Editing a nanobody against the ribonuclease P protein component

The target is the ribonuclease P protein component from a Bacteroidales bacterium.

Target sequence: MRLFFGKSEKLTSEKEIDQLFLKGRSSFLYPIKSIYLINEEEATGSRVLITVSKKNLKNASDRNLVKRRLREAYRINSHQLKETLTEKNLNISLAFIYSSSKIISFDKIETLVIKHLSNLTAIIEKRE

Starting nanobody, numbered sequentially along the chain: EVQLVESGGGLVQAGGSLRLSCVASGITLNPLVNAWYRQPPGNERDWVATIGLASTKYADSVKGRFTVSRDNAKNTLYLQMNSLEPEDTATYYCWDFIDEIWGQGTLVTVSS

Co-folded model of the target and the binder:
């Protein structure tokens, strides 16, 4: 089976993005912030926005490198979260924000993404 | 360097209007989420309004009187303030949520 971070997983709806930033709950594991919002939508699943602070990384090529690393880390490590969302019949909006002037390695980004996703999965599992 | 600079504050009579501007320089204004806050004299900084990609939200105390808008071509965030009251007296700050940048503030004084 092909792992895929496609259009259906990208958070692109302007209204959903606005609701995520207005109502979402955040967690910070330096230098990655996550924000999540459990939606009242009909469809189960998750949509993800990945963004990088322009203040900290001024080079567009550097920001794109970090975005690619975050997308890859999410793509290969999101299966547990997705299974839990399906079991709970829930939809979420999720954002990752990178806030450092230094580009950290993929291994460090992956470790932090795994921690963010594990914490979020635990929160969702406890939801009644 | 990314900077946010507010302008348009001043002294105005109760019932009057002002339009505040917040100009982003050194980088394109982040179009995702921007906000206005205000700090009344001797008080904490309070949220006023937020503008996202497709929506706006206002504090109850300013609904119907204040309008937030954004002009991406000018890298500028606006706050139109109508029917001003003495309780609106504050230093007004703009905020960029993604880059976590505050402006330096512009003082608005509303006389009764």
């Amino acid at each position: 089976m092909r792992l895929f971070f496609g259009k259906s997983e990208k958070l692109t709806s302007e209204k959903e993005i606005d609701q995520l930033f207005l109502k979402g709950r955040s967690s910070f594991l330096y230098p990655i912030k996550s924000i999540y919002l459990i939606n009242e939508e009909e469809a189960t699943g998750s949509r993800v926005l990945i963004t990088v602070s322009k203040k900290n990384l001024k080079n567009a090529s550097d920001r794109n490198l970090v975005k690619r690393r975050l997308r890859e880390a999410y793509r290969i490590n999101s299966h547990q979260l997705k299974e839990t969302l399906t079991e709970k019949n829930l939809n979420i909006s999720l954002a990752f924000i990178y806030s450092s002037s230094k580009i950290i390695s993929f291994d460090k980004i992956e470790t932090l993404v795994i921690k963010h996703l594990s914490n979020l999965t635990a929160i969702i599992e406890k939801r009644e | 360097e990314v900077q946010l600079v507010e302008s348009g504050g001043g002294l105005v009579q109760a019932g009057g209007s002002l339009r505040l501007s917040c100009v982003a320089s050194g980088i394109t204004l982040n179009p995702l989420v921007n906000a206005w806050y205000r700090q009344p004299p001797g008080n904490e900084r309070d949220w006023v309004a937020t503008i996202g990609l497709a929506s706006t939200k206002y504090a109850d105390s300013v609904k119907g009187r204040f309008t937030v808008s954004r002009d991406n071509a000018k890298n500028t965030l606006y706050l139109q303030m109508n029917s001003l009251e003495p309780e609106d007296t504050a230093t007004y700050y703009c905020w960029d949520f993604i880059d976590e940048i505050w402006g330096q503030g512009t003082l608005v004084t509303v006389s009764s």

All structures and outcomes here are computed predictions, and none has been tested by experiment.

The first trial combines Leu53→Tyr in CDR2 with Ile101→Phe in CDR3, and the variant is predicted to be affinity-lowering. In the starting design, the binder's Leu53 rests against Glu14 and Ile17 of a target helix while its backbone hydrogen-bonds to the target's Asp18. The binder's Ile101 lies along the target's Lys55. With rings at both positions, the complex cannot be modelled reliably. Either ring may be too bulky, but the pair does not tell us which. The starting design remains the incumbent, the best so far and the base for each new trial.

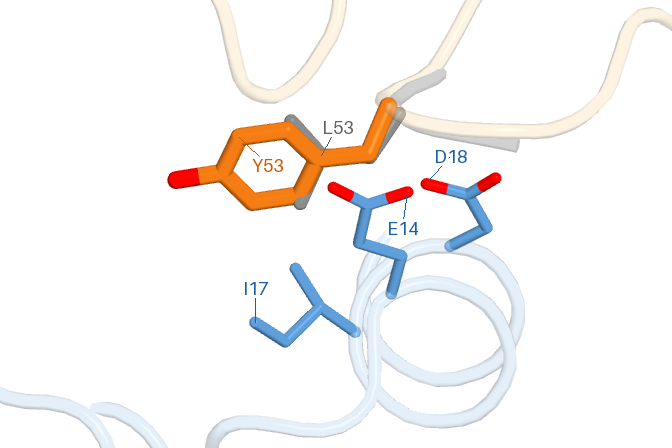
Leu53→Tyr beside the target's Glu14, Ile17 and Asp18, with the old side chain in gray, the new one in orange and target residues in blue. Dashes in these pictures mark polar contacts in a single prediction; the description keeps to bonds found in a majority of the models.

The second trial pairs Thr28→Glu in CDR1 with Leu53→Lys. Predicted affinity stands about level with that of the incumbent. The binder's Thr28 only grazes the target's Lys54, whereas glutamate forms a salt bridge with it. Lysine at binder position 53 gives up the target's Ile17 but keeps the Glu14 contact and the backbone hydrogen bond to Asp18, so its long aliphatic stem may partly stand in for leucine. Neither edit is kept.

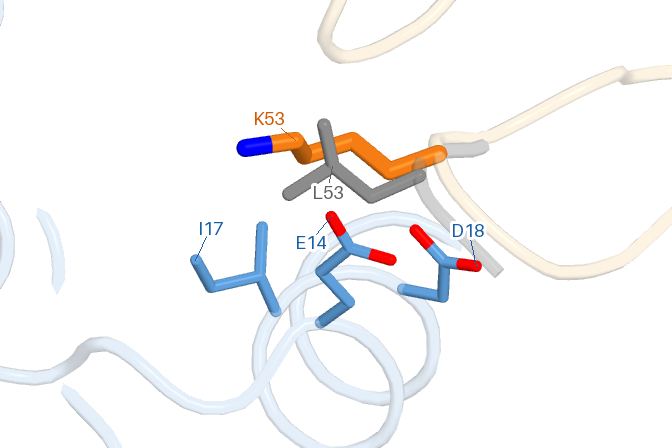
Leu53→Lys with the target's Glu14, Ile17 and Asp18.

The third trial makes Leu53→Asn alone, and owing to this edit the modelled complex weakens greatly. The leucine's contacts with the target's Glu14 and Ile17 give way to a binding mode too uncertain to read. Asparagine is close to leucine in size but polar, and it lacks lysine's run of methylenes. I infer that this spot on the helix needs some hydrocarbon surface laid against it. Leucine stays.

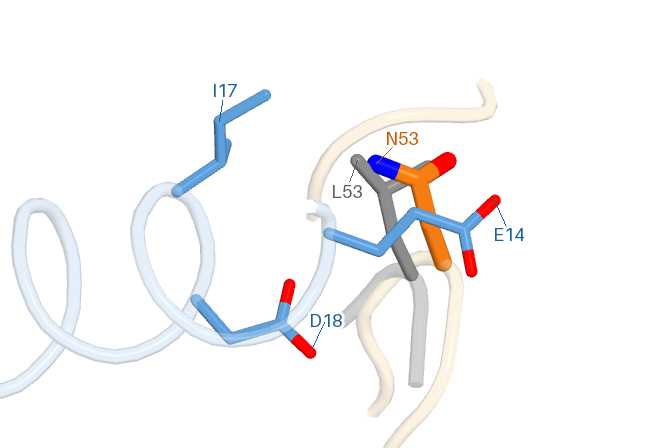
Leu53→Asn with the target's Glu14, Ile17 and Asp18.

The fourth trial takes Thr28→Glu by itself, and the variant is predicted to be affinity-preserving. Once more a glancing contact with the target's Lys54 becomes a salt bridge, with no evident benefit. An ion pair at the edge of an interface often does little more than repay the cost of shedding water, which may be the case here. The result also suggests that lysine at binder position 53 was roughly neutral in its own right. The incumbent is unchanged.

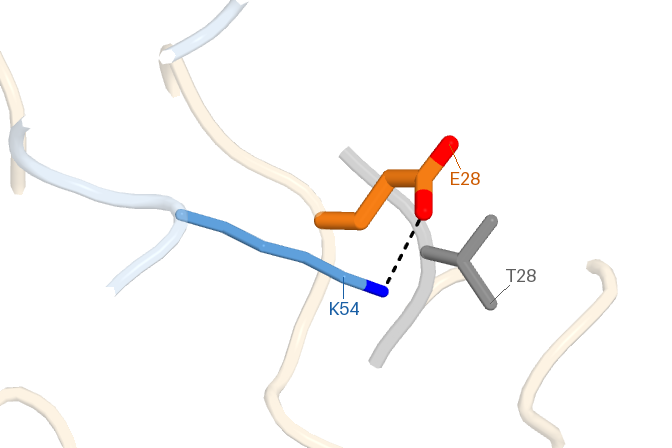
Thr28→Glu next to the target's Lys54.

The fifth trial brings together Ser55→Thr in CDR2 and Asp99→Val in CDR3. Affinity after these edits is expected to stand below that of the incumbent. The binder's Ser55 hydrogen-bonds to the target's Asp18 through both backbone and side chain. The binder's Asp99 engages a target loop, hydrogen-bonding to Ser53 and to the backbone of Lys54 and Lys55. The variant has no dependable placement. Valine's side chain cannot accept hydrogen bonds, which makes it the likelier culprit, though threonine's added methyl could also interfere. Both are discarded.

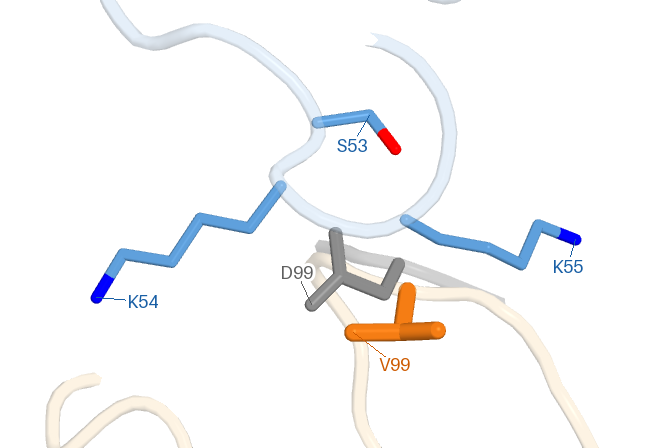
Asp99→Val, laid onto the earlier design's pose, with the target's Ser53, Lys54 and Lys55.

The sixth trial tests Ile98→Leu in CDR3, and with this edit the complex is predicted to hold about as well as before. The binder's Ile98 sits against Phe21 of the target helix and against Thr51 and Ile97 on the target's strands. Leucine retains Phe21 and Ile97 but loses Thr51. Elsewhere, the binder's Asp99 loses its hydrogen bonds to the loop backbone, while the binder's Ala54 gains a contact with the target's Lys15. This largely nonpolar patch seems to accept either isomer, and isoleucine is retained.

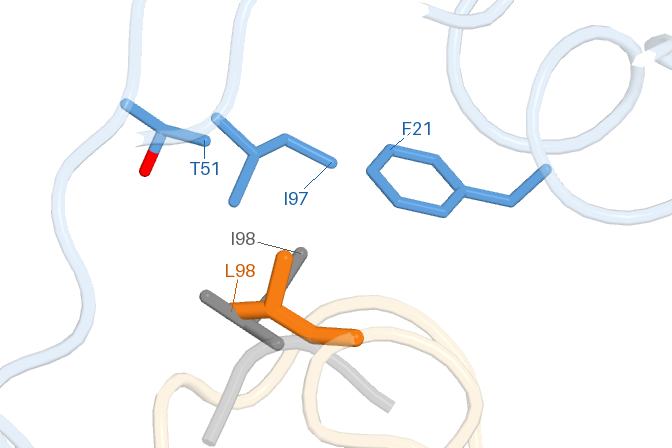
Ile98→Leu among the target's Phe21, Thr51 and Ile97.

The seventh trial joins Leu32→His in CDR1 to Ile98→Ser, a variant predicted to be strongly affinity-lowering. In the incumbent, the binder's Leu32 lightly brushes the target's Ile17, Asp18, Phe21 and Leu49, so it borders the patch that the binder's Ile98 covers. After the edits the nanobody finds no well-defined position. Both replacements are more polar and serine is also much smaller, so poor cover of that patch is a plausible cause, though the blame cannot be divided. The incumbent stands.

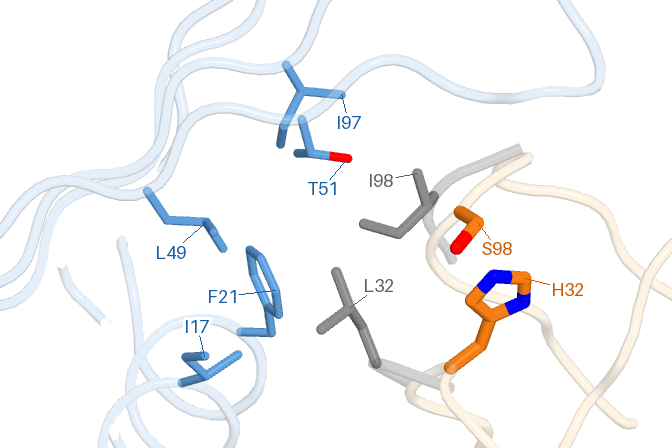
Ile98→Ser and Leu32→His with the target's Ile17, Phe21, Leu49, Thr51 and Ile97.

The eighth trial combines Leu32→Pro with Asp99→Tyr. Computed affinity stands far below that of the incumbent, and the new arrangement is too doubtful to assign contacts. Proline constrains the backbone and could reshape CDR1 near the target's Phe21. Tyrosine puts a large neutral ring where a compact carboxylate met the target's Ser53 and the adjoining backbone. Either could account for the result, and neither is carried forward.

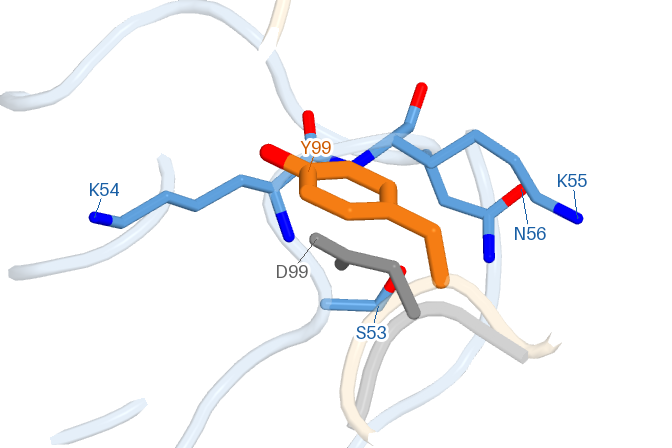
Asp99→Tyr, laid onto the earlier design's pose, with the target's Ser53, Lys54, Lys55 and Asn56.

The ninth trial makes Ala54→Ser in CDR2, and owing to this edit the modelled complex strengthens greatly. The binder's Ala54 touches the target's Glu14 and hydrogen-bonds to Asp18 through its backbone. Serine drops the Glu14 contact, keeps the backbone bond and adds a side-chain hydrogen bond to Asp18. The binder's Ser55 also closes onto Asp18, and its Leu32 settles against the target's Leu49 and Thr51. The likely explanation is that the hydroxyl helps complete a nest of donors around the carboxylate, seating the nanobody more snugly at almost no cost in bulk. This variant becomes the incumbent.

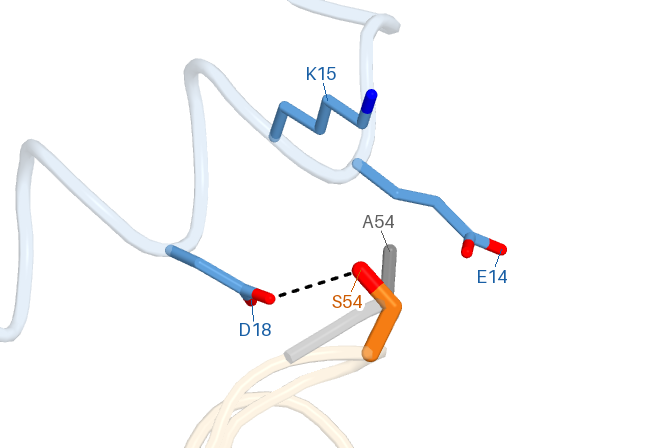
Ala54→Ser with the target's Glu14, Lys15 and Asp18.

The tenth trial, now with Ser54 in place, makes Phe97→Val and Ile101→Val in CDR3. The variant is predicted to be affinity-lowering. The binder's Phe97 lies against the target's Phe21 and Ile35, while valine there keeps no lasting contact. Valine at binder position 101 still meets the target's Lys55, and the binder's Leu32 slips off the target's Leu49. The contacts point to the missing ring as the main loss, although the edits are not tested separately. Neither is adopted.

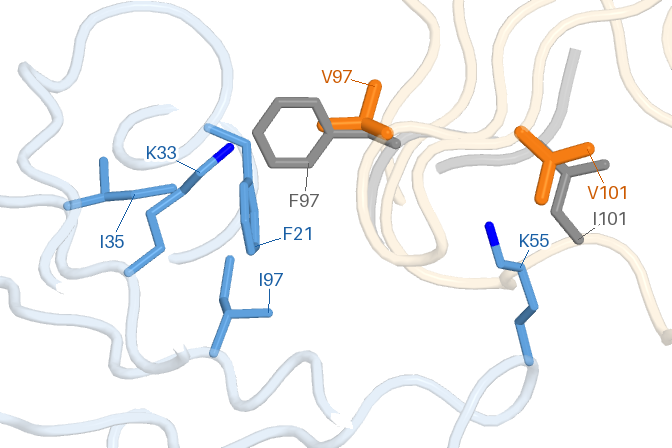
Phe97→Val and Ile101→Val with the target's Phe21, Lys33, Ile35, Lys55 and Ile97.

The eleventh trial is Ser55→Asn alone, and predicted affinity stands far below that of the incumbent. Asparagine reproduces what the binder's serine does, sitting against the target's Asp18 and hydrogen-bonding to it through backbone and side chain. The contacts therefore do not explain the drop. A tight turn with room only for serine would fit both this result and the earlier threonine variant, but that is conjecture. Ser55 stays.

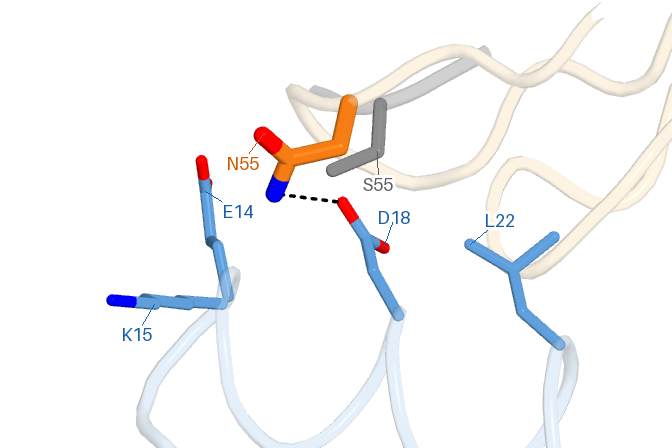
Ser55→Asn with the target's Glu14, Lys15, Asp18 and Leu22.

The twelfth trial pairs Leu32→Pro with Gly52→Arg in CDR2. Owing to these edits, the complex is predicted to weaken sharply. The binder's Leu32 now rests on the target's Phe21, Leu49 and Thr51, and its Gly52 only skims the target's Asp18. The variant yields no trustworthy geometry. Arginine might look like a natural partner for that aspartate, but any benefit is hidden by the proline or outweighed by the difficulty of housing a long, charged side chain. The incumbent is kept.

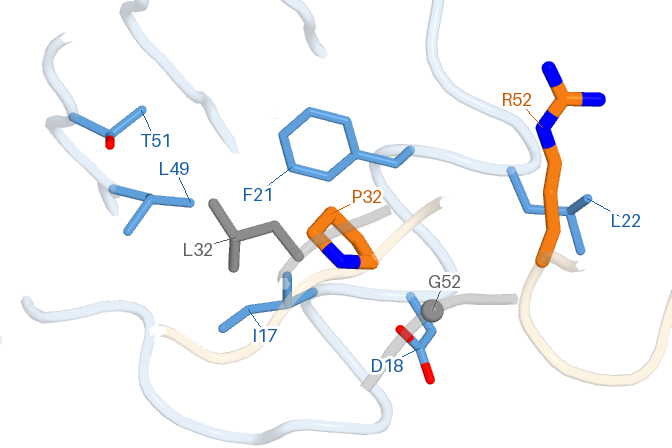
Leu32→Pro and Gly52→Arg with the target's Ile17, Asp18, Phe21, Leu22, Leu49 and Thr51.

The thirteenth trial combines Lys57→Ser in CDR2 with Ile98→Ala, and the variant is predicted to be strongly affinity-lowering. The binder's Lys57 leans on the target's Leu22, and its Ile98 fills the space by the target's Phe21, Thr51 and Ile97. With both shortened, the docking becomes uncertain. Since leucine is tolerated at binder position 98 while the serine and alanine variants fare badly, I suspect that site needs hydrophobic bulk, though each small residue came with another edit. Both changes are dropped.

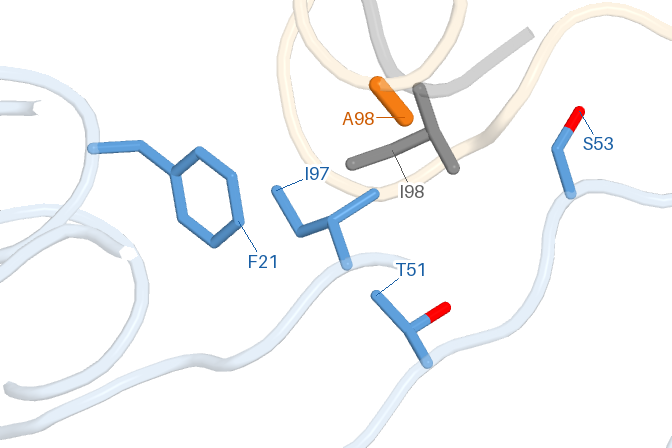
Ile98→Ala with the target's Phe21, Thr51, Ser53 and Ile97.

The fourteenth trial makes Thr28→Tyr and Leu53→Gly. Affinity after these edits is computed to stand far below that of the incumbent, with no clear binding mode to inspect. The binder's Thr28 has only a marginal contact with the target's Lys54 to lose. Glycine, however, removes the whole side chain that covers the target's Glu14 and Ile17, and it makes CDR2 more flexible. That fits the inferred need for hydrocarbon at binder position 53, without clearing the tyrosine. Neither edit is kept.

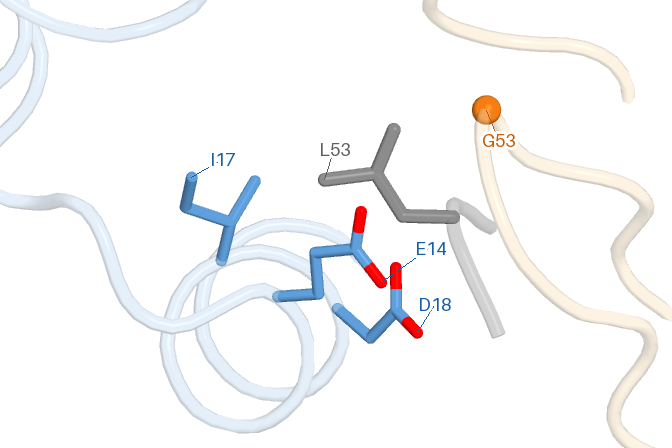
Leu53→Gly with the target's Glu14, Ile17 and Asp18.

The fifteenth trial introduces Leu32→Ile and Phe97→Ile, and owing to the pair the modelled complex weakens greatly. Isoleucine at binder position 32 holds on to the target's Phe21 but loses Leu49 and Thr51. At binder position 97 it abandons the target's Phe21 and Ile35 and finds no stable partner, just as valine did. Both replacements are hydrophobic, so shape is the probable problem: a side chain that branches near the backbone may not reach as far. The incumbent remains.

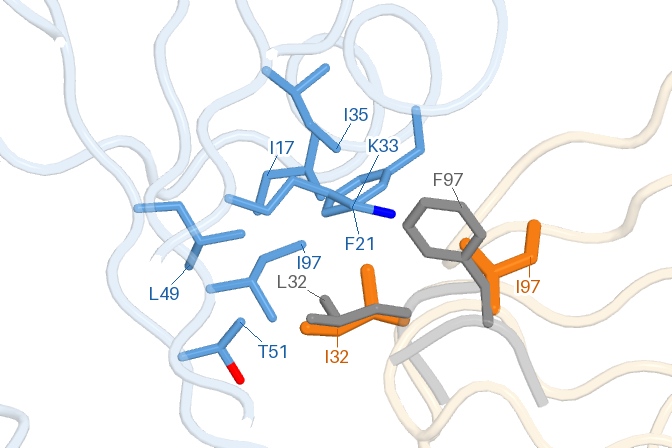
Leu32→Ile and Phe97→Ile with the target's Ile17, Phe21, Lys33, Ile35, Leu49, Thr51 and Ile97.

The sixteenth trial couples Leu32→Trp with Ile98→Ser, and the variant is predicted to be strongly affinity-lowering. Both original binder side chains touch the target's Phe21 and Thr51, and without them the complex cannot be placed with any assurance. Enlarging one neighbour does not appear to make up for shrinking the other. Tryptophan may crowd the patch, or serine may simply leave it uncovered. These edits are set aside.

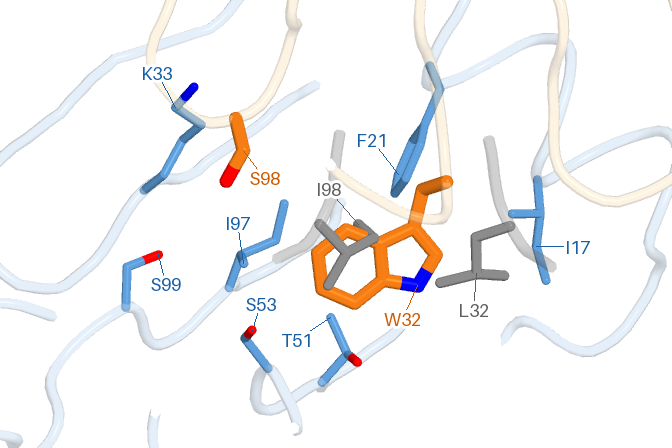
Leu32→Trp and Ile98→Ser with the target's Ile17, Phe21, Lys33, Thr51, Ser53, Ile97 and Ser99.

The seventeenth trial edits adjacent CDR2 residues, Gly52→Leu and Leu53→Ile. Predicted affinity stands above that of the incumbent. Where the binder's glycine hardly reached the target, Leu52 lies against the target's Asp18 and Leu22. The binder's Ile53 preserves the contacts with the target's Glu14 and Ile17 and the backbone bond to Asp18. Some packing is lost elsewhere, between the binder's Leu32, Thr50 and Ser55 and the target's Leu49, Leu22 and Asp18, respectively. Filling the gap beside the helix seems a reasonable source of the gain, but neither edit is isolated. Both pass into the new incumbent.

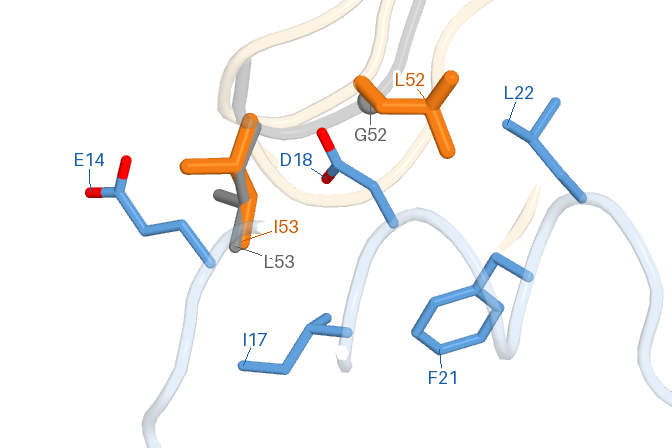
Leu53→Ile and Gly52→Leu with the target's Glu14, Ile17, Asp18, Phe21 and Leu22.

The eighteenth trial combines Lys57→Ala with Phe97→Tyr, and owing to these edits the complex is predicted to strengthen. The binder's Tyr97 keeps the ring against the target's Phe21 and Ile35 and adds a hydrogen bond to the target's Lys33. Alanine at binder position 57 nearly lets go of the target's Leu22, which the binder's Leu52 still covers, and the binder's Ser55 regains its packing against the target's Asp18. The new hydroxyl is an attractive explanation, but removing a positive charge near a lysine-rich target could also help. Both edits are kept.

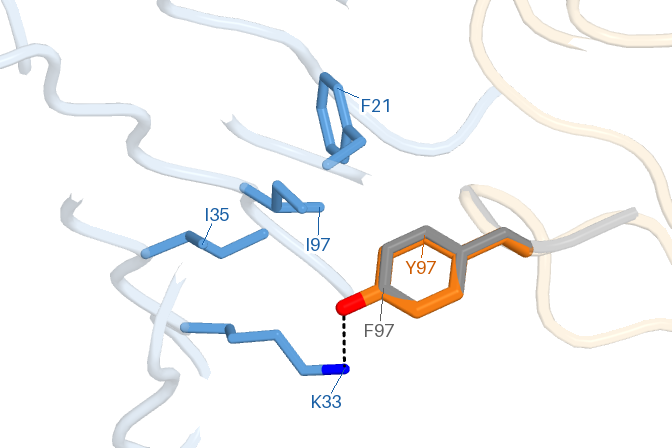
Phe97→Tyr with the target's Phe21, Lys33, Ile35 and Ile97.

That variant is the best of the run, carrying Gly52→Leu, Leu53→Ile, Ala54→Ser, Lys57→Ala and Phe97→Tyr. Its interface is modelled with confidence, and it is predicted to bind far better than the starting design.

Final sequence: EVQLVESGGGLVQAGGSLRLSCVASGITLNPLVNAWYRQPPGNERDWVATILISSTAYADSVKGRFTVSRDNAKNTLYLQMNSLEPEDTATYYCWDYIDEIWGQGTLVTVSS

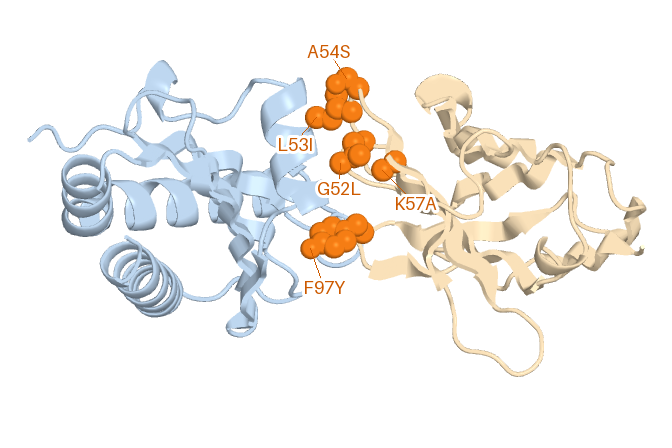
The whole final complex, with the target in pale blue, the binder in pale orange and the side chains that differ from the start as orange spheres.

Against this target, the predictions favor a CDR2 that surrounds the target's Asp18 with backbone donors and small hydroxyls. Serine at binder position 54 is the clearest single gain, and serine suits position 55, where asparagine fares much worse. Beside them, the favored design has aliphatic side chains at binder positions 52 and 53, covering the target's Leu22, Glu14 and Ile17. Position 53 tolerates lysine, but asparagine is disfavored there, and probably glycine too. Alanine suffices at position 57, at least alongside Leu52 and Tyr97.

Around the target's Phe21, the predictions favor well-fitted hydrophobic cover from the binder's Leu32 and Val33, isoleucine or leucine at 98, and an aromatic ring at 97, with tyrosine also reaching the target's Lys33. Paired edits argue, less firmly, against small residues at 98, valine or isoleucine at 97, and replacing Leu32 or Asp99. At the rim, the favored binder keeps Asp99 on the target loop from Ser53 to Lys55, Ile27 and Ile101 against that loop's lysines, and Glu100 in an untested salt bridge with the target's Lys33. An extra salt bridge from binder position 28 brings no predicted gain.